Substitutions in an antibody Fv against glutaredoxin

Target, glutaredoxin: MNIFSKDTDKGKHVSGIDRGKIVMYGLSTCVWCKKTKKLLTDLGVDFEYVFVDLLEEEEKSNAIKQVSRFNPSVSFPTTILNDEKAIVGFKEKQIREALGF

Starting Fv: VH: QVQLVESGGGVVRPGRSLRLSCAASGFTFSNYHMNWVRQAPGKGLEWVAYISYDGSEKYYRDSVKGRFTISRDDSKNTLYLQMNSLRTEDTAVYYCARGWEGYDFHEGEINYMDVWGLGTTVTVSS VL: DIVMTQSPLSLSVTPGEPASISCRSSQSLLKLGSLNLLDWYLQKPGHSPQLLIYLAILQASGVPDRFSGSGSGTEYTLKISRVEAEDVGVYYCMQSYQYPITFGQGTKLEIK

A model of the two together, with the target as the first chain:
């Protein structure tokens, strides 16, 4: 699943230390999404991010449905951990604790 | 259980005032945006007013601006609608409705109403 | 104001048959390039409204899978794959793209 090496604007994989499966869903224009991406990058963890506003219709609908399973409000960023739980919004303390920092 | 219960409706003459209350329970009231929606007899739904979770933003339909005031008291888990200068066209069942969560550092402009009260009836007649 | 136009305004359906309700907005409801700010509500006879579908496509908690939403921009559809007796009532679409929030006129669904 680390084949997002194809460099597209709609999503990227950022290489780092394995602290579990981390997927951040966001919007390309969202300040809080940029802050969350920067935090994850600075922590040096392996993660994926997806800019939902840049997805094509079917992929966009699927992303919205995926986010809604963990965050019914469908707000951004939503950072999904291990396909089990989500951290909603830019929550530096919660993100650090969940990842073991 | 998540619940909203309206009160304060009644029969009044035009030009009078009423204050509606909506008591919230079963959730953290201060995290949620709130709405009032009304329904005239035999008619469809009509949005009336909105208040953000922190009370910093309020919006009204044009026909009630200057006459109605939405407010909240988070210490009492209660939403209010102060209705002044009532007119016969304000006759309706008034529902309070819970909006989405607004307290997080995030972006999203969803304004669905996932929990509704049972409504309180306001009748304005001479 | 954004005008929400529903069709049909009345619908009579045999139990077990599908139903479809359309909602058209006077302008696009797509926000932030991703979110169609269109919701569907059901008001059963004698009851307050209940949320069925939000963001055009998402089922609210406790809503049966037979209810689905689709559409984008200015045109939206609510579908019921197999109508049951408990589905009778008035269906409303609602936009929250901008204030004032506005509803469609309603579609009354009855059982034949």
């Amino acid at each position: 699943m680390n084949i997002f090496s194809k460099d597209t604007d709609k999503g990227k994989h950022v290489s780092g230390i394995d602290r579990g499966k981390i997927v951040m869903y966001g919007l390309s224009t969202c300040v809080w999404c940029k802050k969350t991406k920067k935090l994850l990058t600075d922590l040096g963890v392996d993660f994926e991010y997806v800019f939902v506003d840049l997805l094509e219709e079917e992929e966009k609908s699927n992303a919205i449905k995926q986010v809604s399973r963990f965050n019914p409000s469908v707000s951004f960023p939503t950072t999904i951990l291990n396909d089990e739980k989500a951290i909603v919004g830019f929550k530096e303390k919660q993100i650090r604790e969940a990842l073991g920092f | 259980q998540v619940q909203l219960v309206e009160s304060g409706g009644g029969v009044v003459r035009p030009g009078r005032s009423l204050r509606l209350s909506c008591a919230a329970s079963g959730f953290t009231f201060s995290n949620y945006h709130m709405n009032w929606v009304r329904q005239a007899p035999g008619k469809g739904l009509e949005w009336v007013a909105y208040i953000s979770y922190d009370g910093s933003e309020k919006y009204y339909r044009d026909s009630v601006k200057g006459r109605f005031t939405i407010s909240r008291d988070d210490s009492k888990n209660t939403l209010y609608l102060q209705m002044n200068s009532l007119r016969t066209e304000d006759t309706a069942v008034y529902y309070c409705a819970r909006g989405w969560e607004g307290y997080d550092f995030h972006e999203g402009e969803i304004n669905y109403m996932d929990v509704w009260g049972l409504g309180t009836t306001v009748t304005v007649s001479s | 104001d954004i005008v929400m136009t529903q069709s049909p305004l009345s619908l009579s359906v045999t139990p077990g048959e599908p139903a479809s309700i359309s909602c058209r907005s006077s302008q696009s409801l797509l926000k932030l390039g991703s979110l169609n700010l269109l919701d569907w509500y059901l008001q059963k006879p004698g009851h307050s409204p209940q949320l069925l579908i939000y963001l055009a496509i998402l089922q609210a908690s406790g809503v049966p899978d037979r209810f689905s939403g689709s559409g984008s921009g200015t045109e939206y559809t609510l579908k019921i794959s197999r109508v049951e007796a408990e589905d009778v009532g008035v269906y409303y679409c609602m936009q929250s793209y901008q204030y004032p929030i506005t509803f469609g006129q309603g579609t009354k669904l009855e059982i034949k």

The site has two parts. CDR-H3 of VH lies against target C30, W32 and the S73 to F76 loop, with backbone-to-backbone hydrogen bonds to F76 and F90. VL covers target L27, D53, part of that loop and the helix from K60 to S68. Antibody residues carry a VH or VL prefix, all others belong to the target, and numbering is sequential along each chain. The structures and outcomes here all come from computation, and none has been measured. Each trial is compared with the reference, the best design so far.

Trial 1. Problem: VH W100, in CDR-H3, only grazes S73. What does VH W100->P do? Solution: The modelled interaction gets much stronger, and this variant becomes the reference. Proline rests against S73, VH E101 gains a backbone hydrogen bond to S73, VH Y103 reaches V88 and VH Y112 reaches P72, while VL I57 leaves K65. A compact, rigid residue probably shapes the loop better than bulky tryptophan.

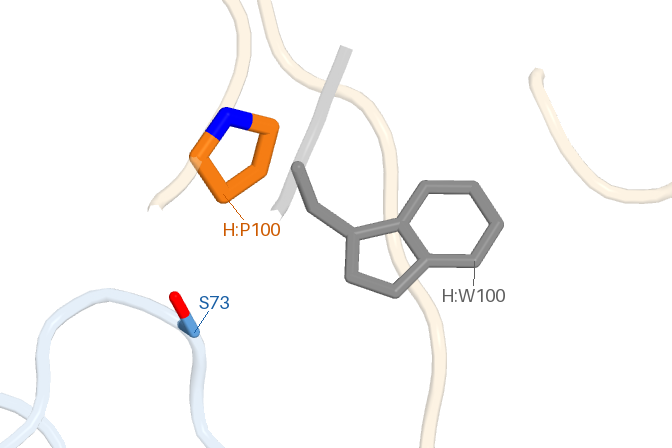
VH W100->P beside S73, with the old side chain gray, the new one orange and target residues blue. Only one of the repeated predictions is pictured each time, with dashes for its possible hydrogen bonds; the text counts only contacts that most of the models share.

Trial 2. Problem: VH Y103 lies against V88. What follows from VH Y103->E? Solution: Computed binding holds level, and the reference stays. Glutamate keeps the V88 contact and forms a salt bridge with K91, but VH P100 and VH E101 release S73, and VH Y112 releases P72. Gains and losses may cancel.

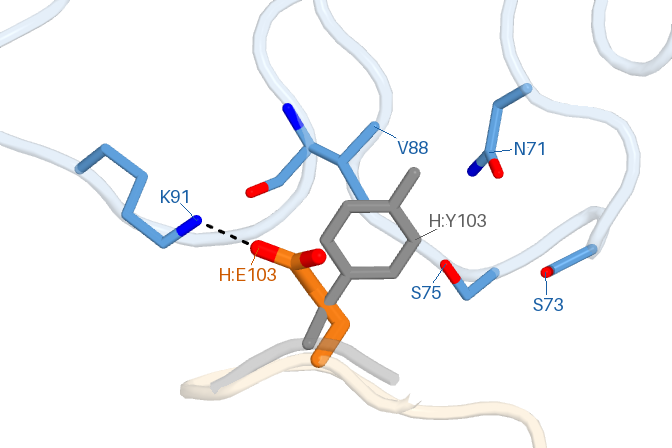
VH Y103->E with target N71, S73, S75, V88 and K91.

Trial 3. Problem: VL S34, in CDR-L1, brushes L27, V52, D53, K60 and I64. How does VL S34->G fare? Solution: It is expected to reduce affinity and is dropped. Glycine skims only K60 and I64, and VL L35 shifts from F76 to I64. Removing the side chain may leave the loop too flexible.

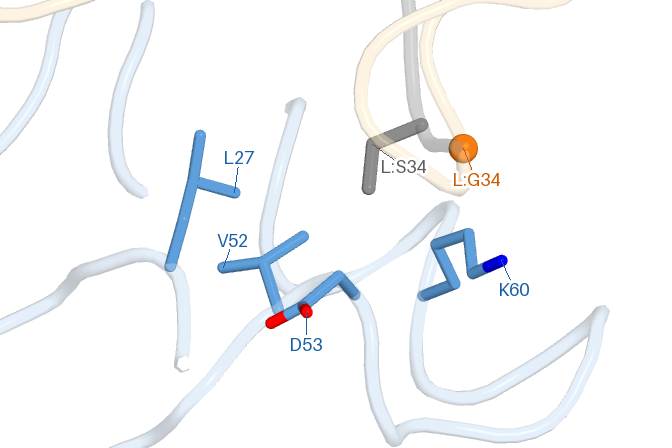
VL S34->G with target L27, V52, D53 and K60.

Trial 4. Problem: The backbone of VL G33 hydrogen-bonds to K60. What happens with VL G33->V? Solution: Predicted affinity hardly moves, so glycine stays. The bond persists, and VL L35 adds a contact with I64. A main-chain bond plausibly depends little on the side chain here.

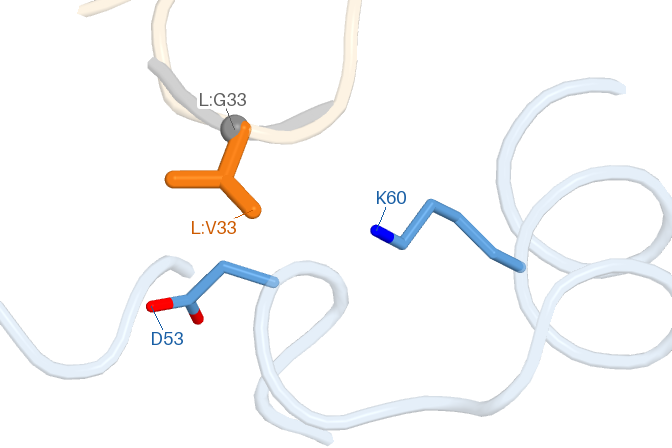
VL G33->V beside target K60.

Trial 5. Problem: VH F105 contacts W32 and F90 and pairs with the F90 backbone, while VH H106 touches S75. What do VH F105->I and VH H106->Y do together? Solution: Computed binding goes down, and neither is kept. Isoleucine holds W32 but loses F90, hydrogen bond included, and tyrosine finds no lasting partner. This stretch of CDR-H3 probably sits less well, though either substitution could be responsible.

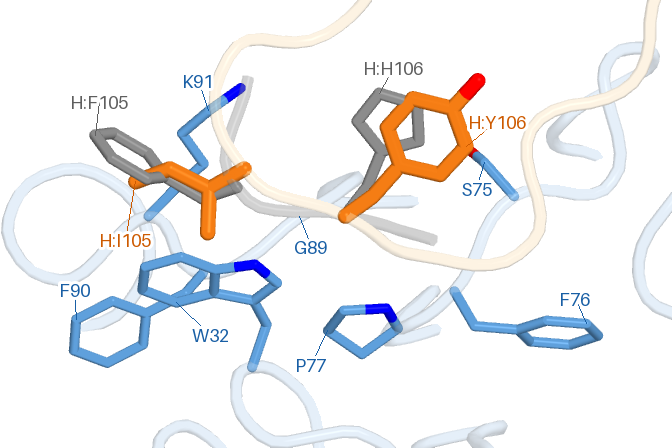
VH F105->I and VH H106->Y among target W32, S75, F76 and F90.

Trial 6. Problem: VL L58, in CDR-L2, meets helix residues I64, K65 and S68, and VH F105 meets W32 and F90. What comes of VL L58->Y with VH F105->T? Solution: The pair is predicted to diminish binding sharply and is discarded. The complex cannot be modelled reliably, so no contacts explain the result or separate the two effects.

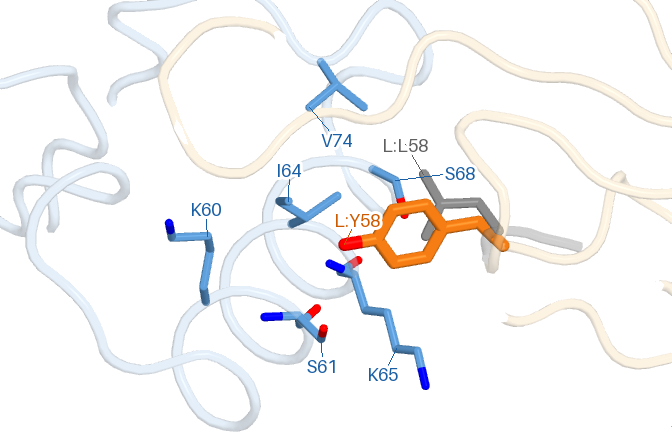
VL L58->Y, overlaid on the reference pose, near target I64, K65, S68 and V74.

Trial 7. Problem: VH E101 makes a backbone hydrogen bond to S73, and VH Y103 touches V88. How do VH E101->N and VH Y103->L compare? Solution: The modelled interaction gets weaker, so the reference stands. Neither new residue holds a contact, and VH F105 loses its packing and hydrogen bond with F90. The disturbance seems to spread along the loop, from one substitution or both.

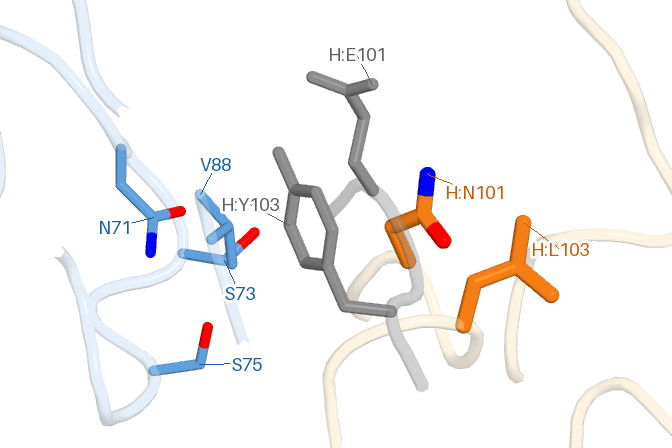
VH E101->N and VH Y103->L with target N71, S73, S75 and V88.

Trial 8. Problem: VH H106 sits against S75. What is the effect of VH H106->T? Solution: It is predicted to boost binding greatly and enters the reference. Threonine contacts F76 and V88 as well as S75. Nearby, VH Y103 adds S73, VH F105 adds K91, and VH Y112 hydrogen-bonds to the P72 backbone. The small branched side chain, with its methyl group, likely fits this partly nonpolar spot better than a ring, letting the loop settle closer.

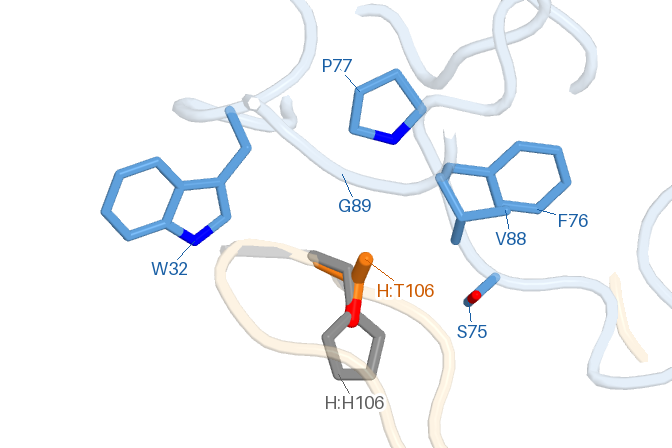
VH H106->T among target W32, S75, F76, P77, V88 and G89.

Trial 9. Problem: VL S34 lightly touches D53 and its surroundings, and VL L58 contacts I64, K65 and S68. What results from VL S34->A with VL L58->V? Solution: Computed binding goes up, and both are carried forward. Alanine packs against D53, valine keeps only S68, and VL I57 regains K65. Compact nonpolar side chains may seat VL better, but neither substitution can be credited alone.

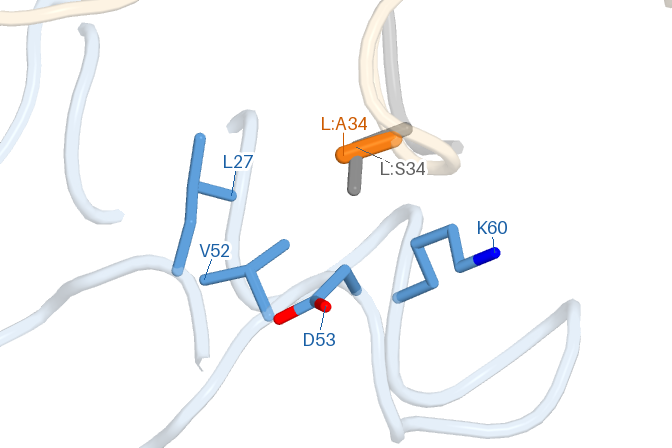
VL S34->A with target L27, V52, D53 and K60.

Trial 10. Problem: VH E107 lies on C30 and pairs with the F76 backbone. What does VH E107->Q do? Solution: Expected affinity is about the same, and glutamate remains. Glutamine makes both contacts, suggesting that shape matters more here than negative charge.

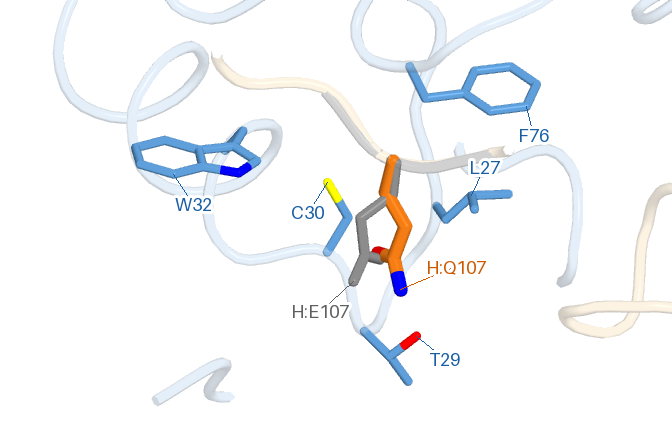
VH E107->Q with target L27, T29, C30, W32 and F76.

Trial 11. Problem: Given those same contacts with C30 and F76, how does VH E107->R fare? Solution: Arginine is expected to reduce affinity and is set aside. Both contacts disappear, and VH I110 slides from S73 to V74. The longer, positive side chain probably cannot be housed with the backbone bond intact.

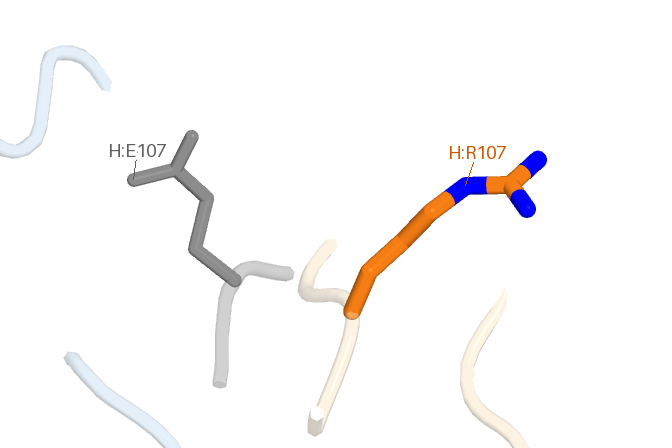
VH E107->R, with the reference overlaid on the variant's pose and no target residue near enough to draw.

Trial 12. Problem: VH D104 skims V88, G89 and K91, and VH G108 skims S73, V74 and S75. What about VH D104->K with VH G108->Y? Solution: Computed binding is essentially unchanged, and neither is adopted. Lysine keeps the same faint contacts, tyrosine grazes only S75, and VH T106 loses V88. Both positions appear peripheral.

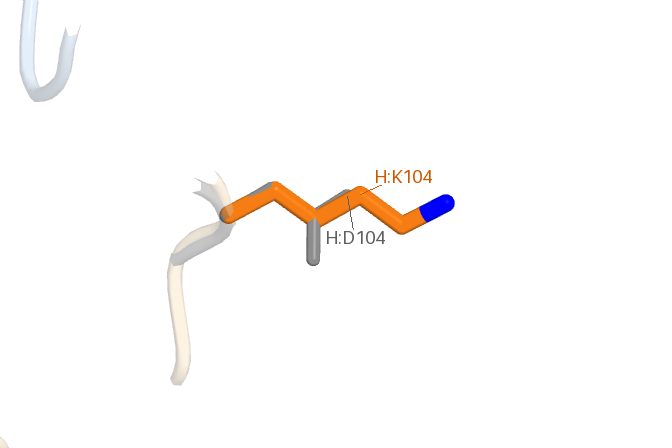
VH D104->K, with no target residue near enough to draw.

Trial 13. Problem: VL L32, in CDR-L1, leans on L27. What follows from VL L32->F? Solution: The modelled interaction is about as strong, so leucine stays. Phenylalanine also meets L27, VL A34 adds V52, and VL L35 trades F76 for I64. Either hydrophobic side chain seems adequate.

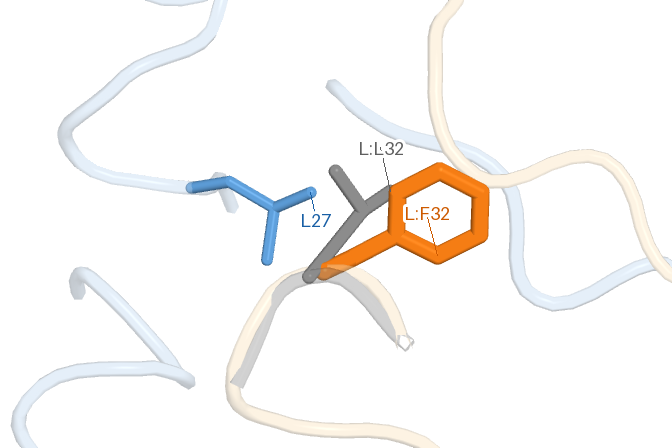
VL L32->F beside target L27.

Trial 14. Problem: VH F105 contacts W32, F90 and K91 and bonds to the F90 backbone, whereas VL N36 has no stable target partner. What do VH F105->G and VL N36->D do? Solution: Predicted binding shows little change, and the reference is retained. Glycine gives up the packing but preserves the F90 hydrogen bond, and VH D104 gains a backbone bond to K91. Main-chain pairing may matter more than the ring, although the new bond or VL D36 could be compensating.

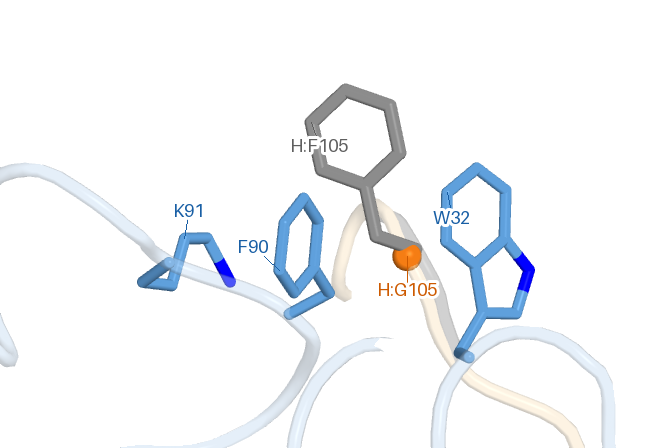
VH F105->G with target W32, F90 and K91.

Trial 15. Problem: Framework residue VL Y54 rests on P72 and hydrogen-bonds to its backbone, while VH F105 touches W32, F90 and K91. How does VL Y54->L with VH F105->W fare? Solution: Computed binding goes down, and the pair is dropped. Leucine, lacking a hydroxyl, loses the bond and scarcely reaches P72. Tryptophan keeps W32 and F90, including the backbone bond, but loses K91. The loss at P72 is a plausible cause, though it is not isolated.

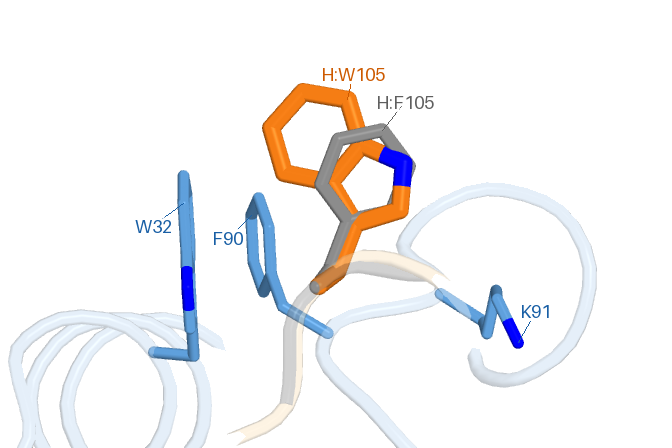
VH F105->W with target W32, F90 and K91.

Trial 16. Problem: VL L35, in CDR-L1, packs against F76. What happens with VL L35->W? Solution: Predicted affinity stays level, and leucine is kept. Tryptophan retains F76, reaches L27 and hydrogen-bonds to the V74 backbone, but VL A34 leaves D53. The cost of accommodating the larger ring may offset its added contacts.

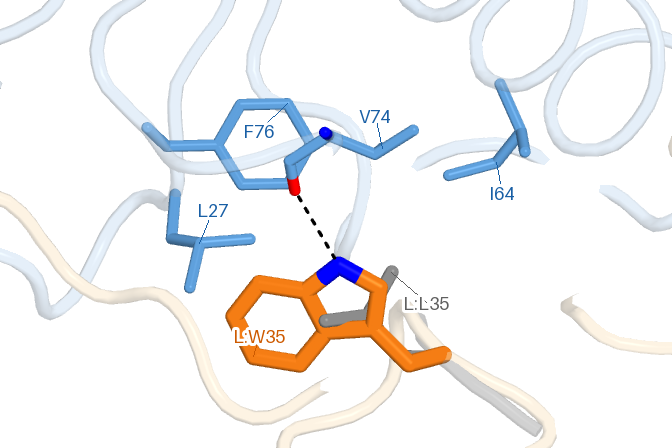
VL L35->W with target L27, I64, V74 and F76.

Trial 17. Problem: VH F105 lies against W32, F90 and K91. What does VH F105->Y do? Solution: The modelled interaction is much the same, leaving the reference in place. Tyrosine reproduces all three contacts and the F90 backbone bond, so its hydroxyl appears to add little.

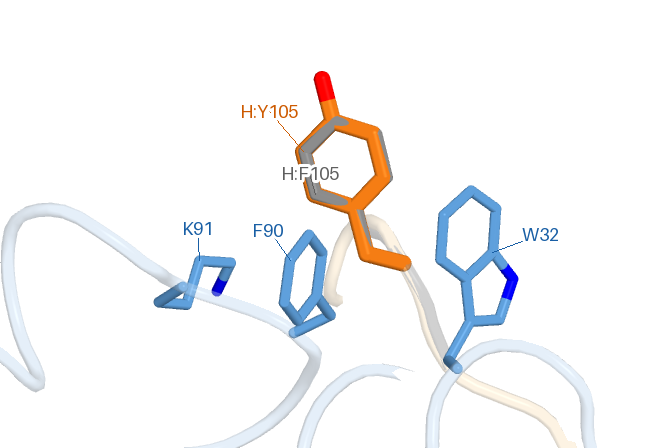
VH F105->Y with target W32, F90 and K91.

The best design is the reference from trial 9, carrying VH W100->P, VH H106->T, VL S34->A and VL L58->V. Together these are expected to enhance affinity greatly over the start, and the interface is predicted with confidence.

Final Fv: VH: QVQLVESGGGVVRPGRSLRLSCAASGFTFSNYHMNWVRQAPGKGLEWVAYISYDGSEKYYRDSVKGRFTISRDDSKNTLYLQMNSLRTEDTAVYYCARGPEGYDFTEGEINYMDVWGLGTTVTVSS VL: DIVMTQSPLSLSVTPGEPASISCRSSQSLLKLGALNLLDWYLQKPGHSPQLLIYLAIVQASGVPDRFSGSGSGTEYTLKISRVEAEDVGVYYCMQSYQYPITFGQGTKLEIK

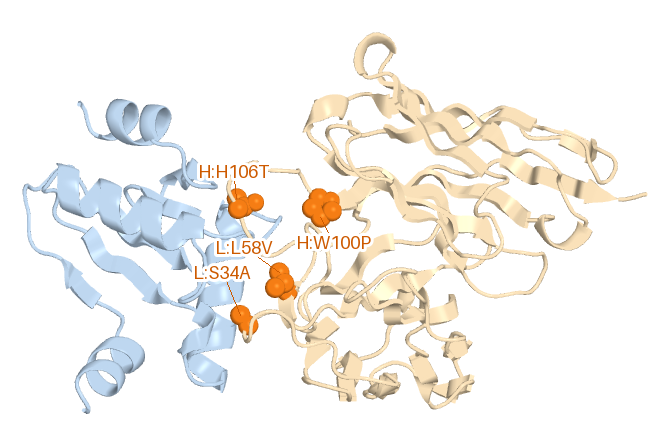
The final complex, with the target pale blue, the antibody pale orange and side chains that differ from the start as orange spheres.

Against this target, the predictions favor a closely seated CDR-H3 whose backbone pairs with F90 through VH 105 and with F76 through VH 107. The largest predicted gains come from compact residues: proline at VH 100 beside S73, and threonine at VH 106 against S75, F76 and V88. Phenylalanine or tyrosine suits VH 105, and even glycine is tolerated in one pairing that keeps the backbone bond. Glutamate or glutamine suits VH 107, next to C30.

In VL, the predictions favor hydrophobic residues at positions 32 and 35 against L27 and F76, alanine at 34 together with valine at 58, and probably tyrosine at 54 to bond with P72. They argue against arginine at VH 107, glycine at VL 34, a return to the original rings at VH 100 and VH 106, and combinations that break the F90 backbone bond. Extra bulk in CDR-L1 or an added salt bridge to K91 brings no predicted gain in the variants tried.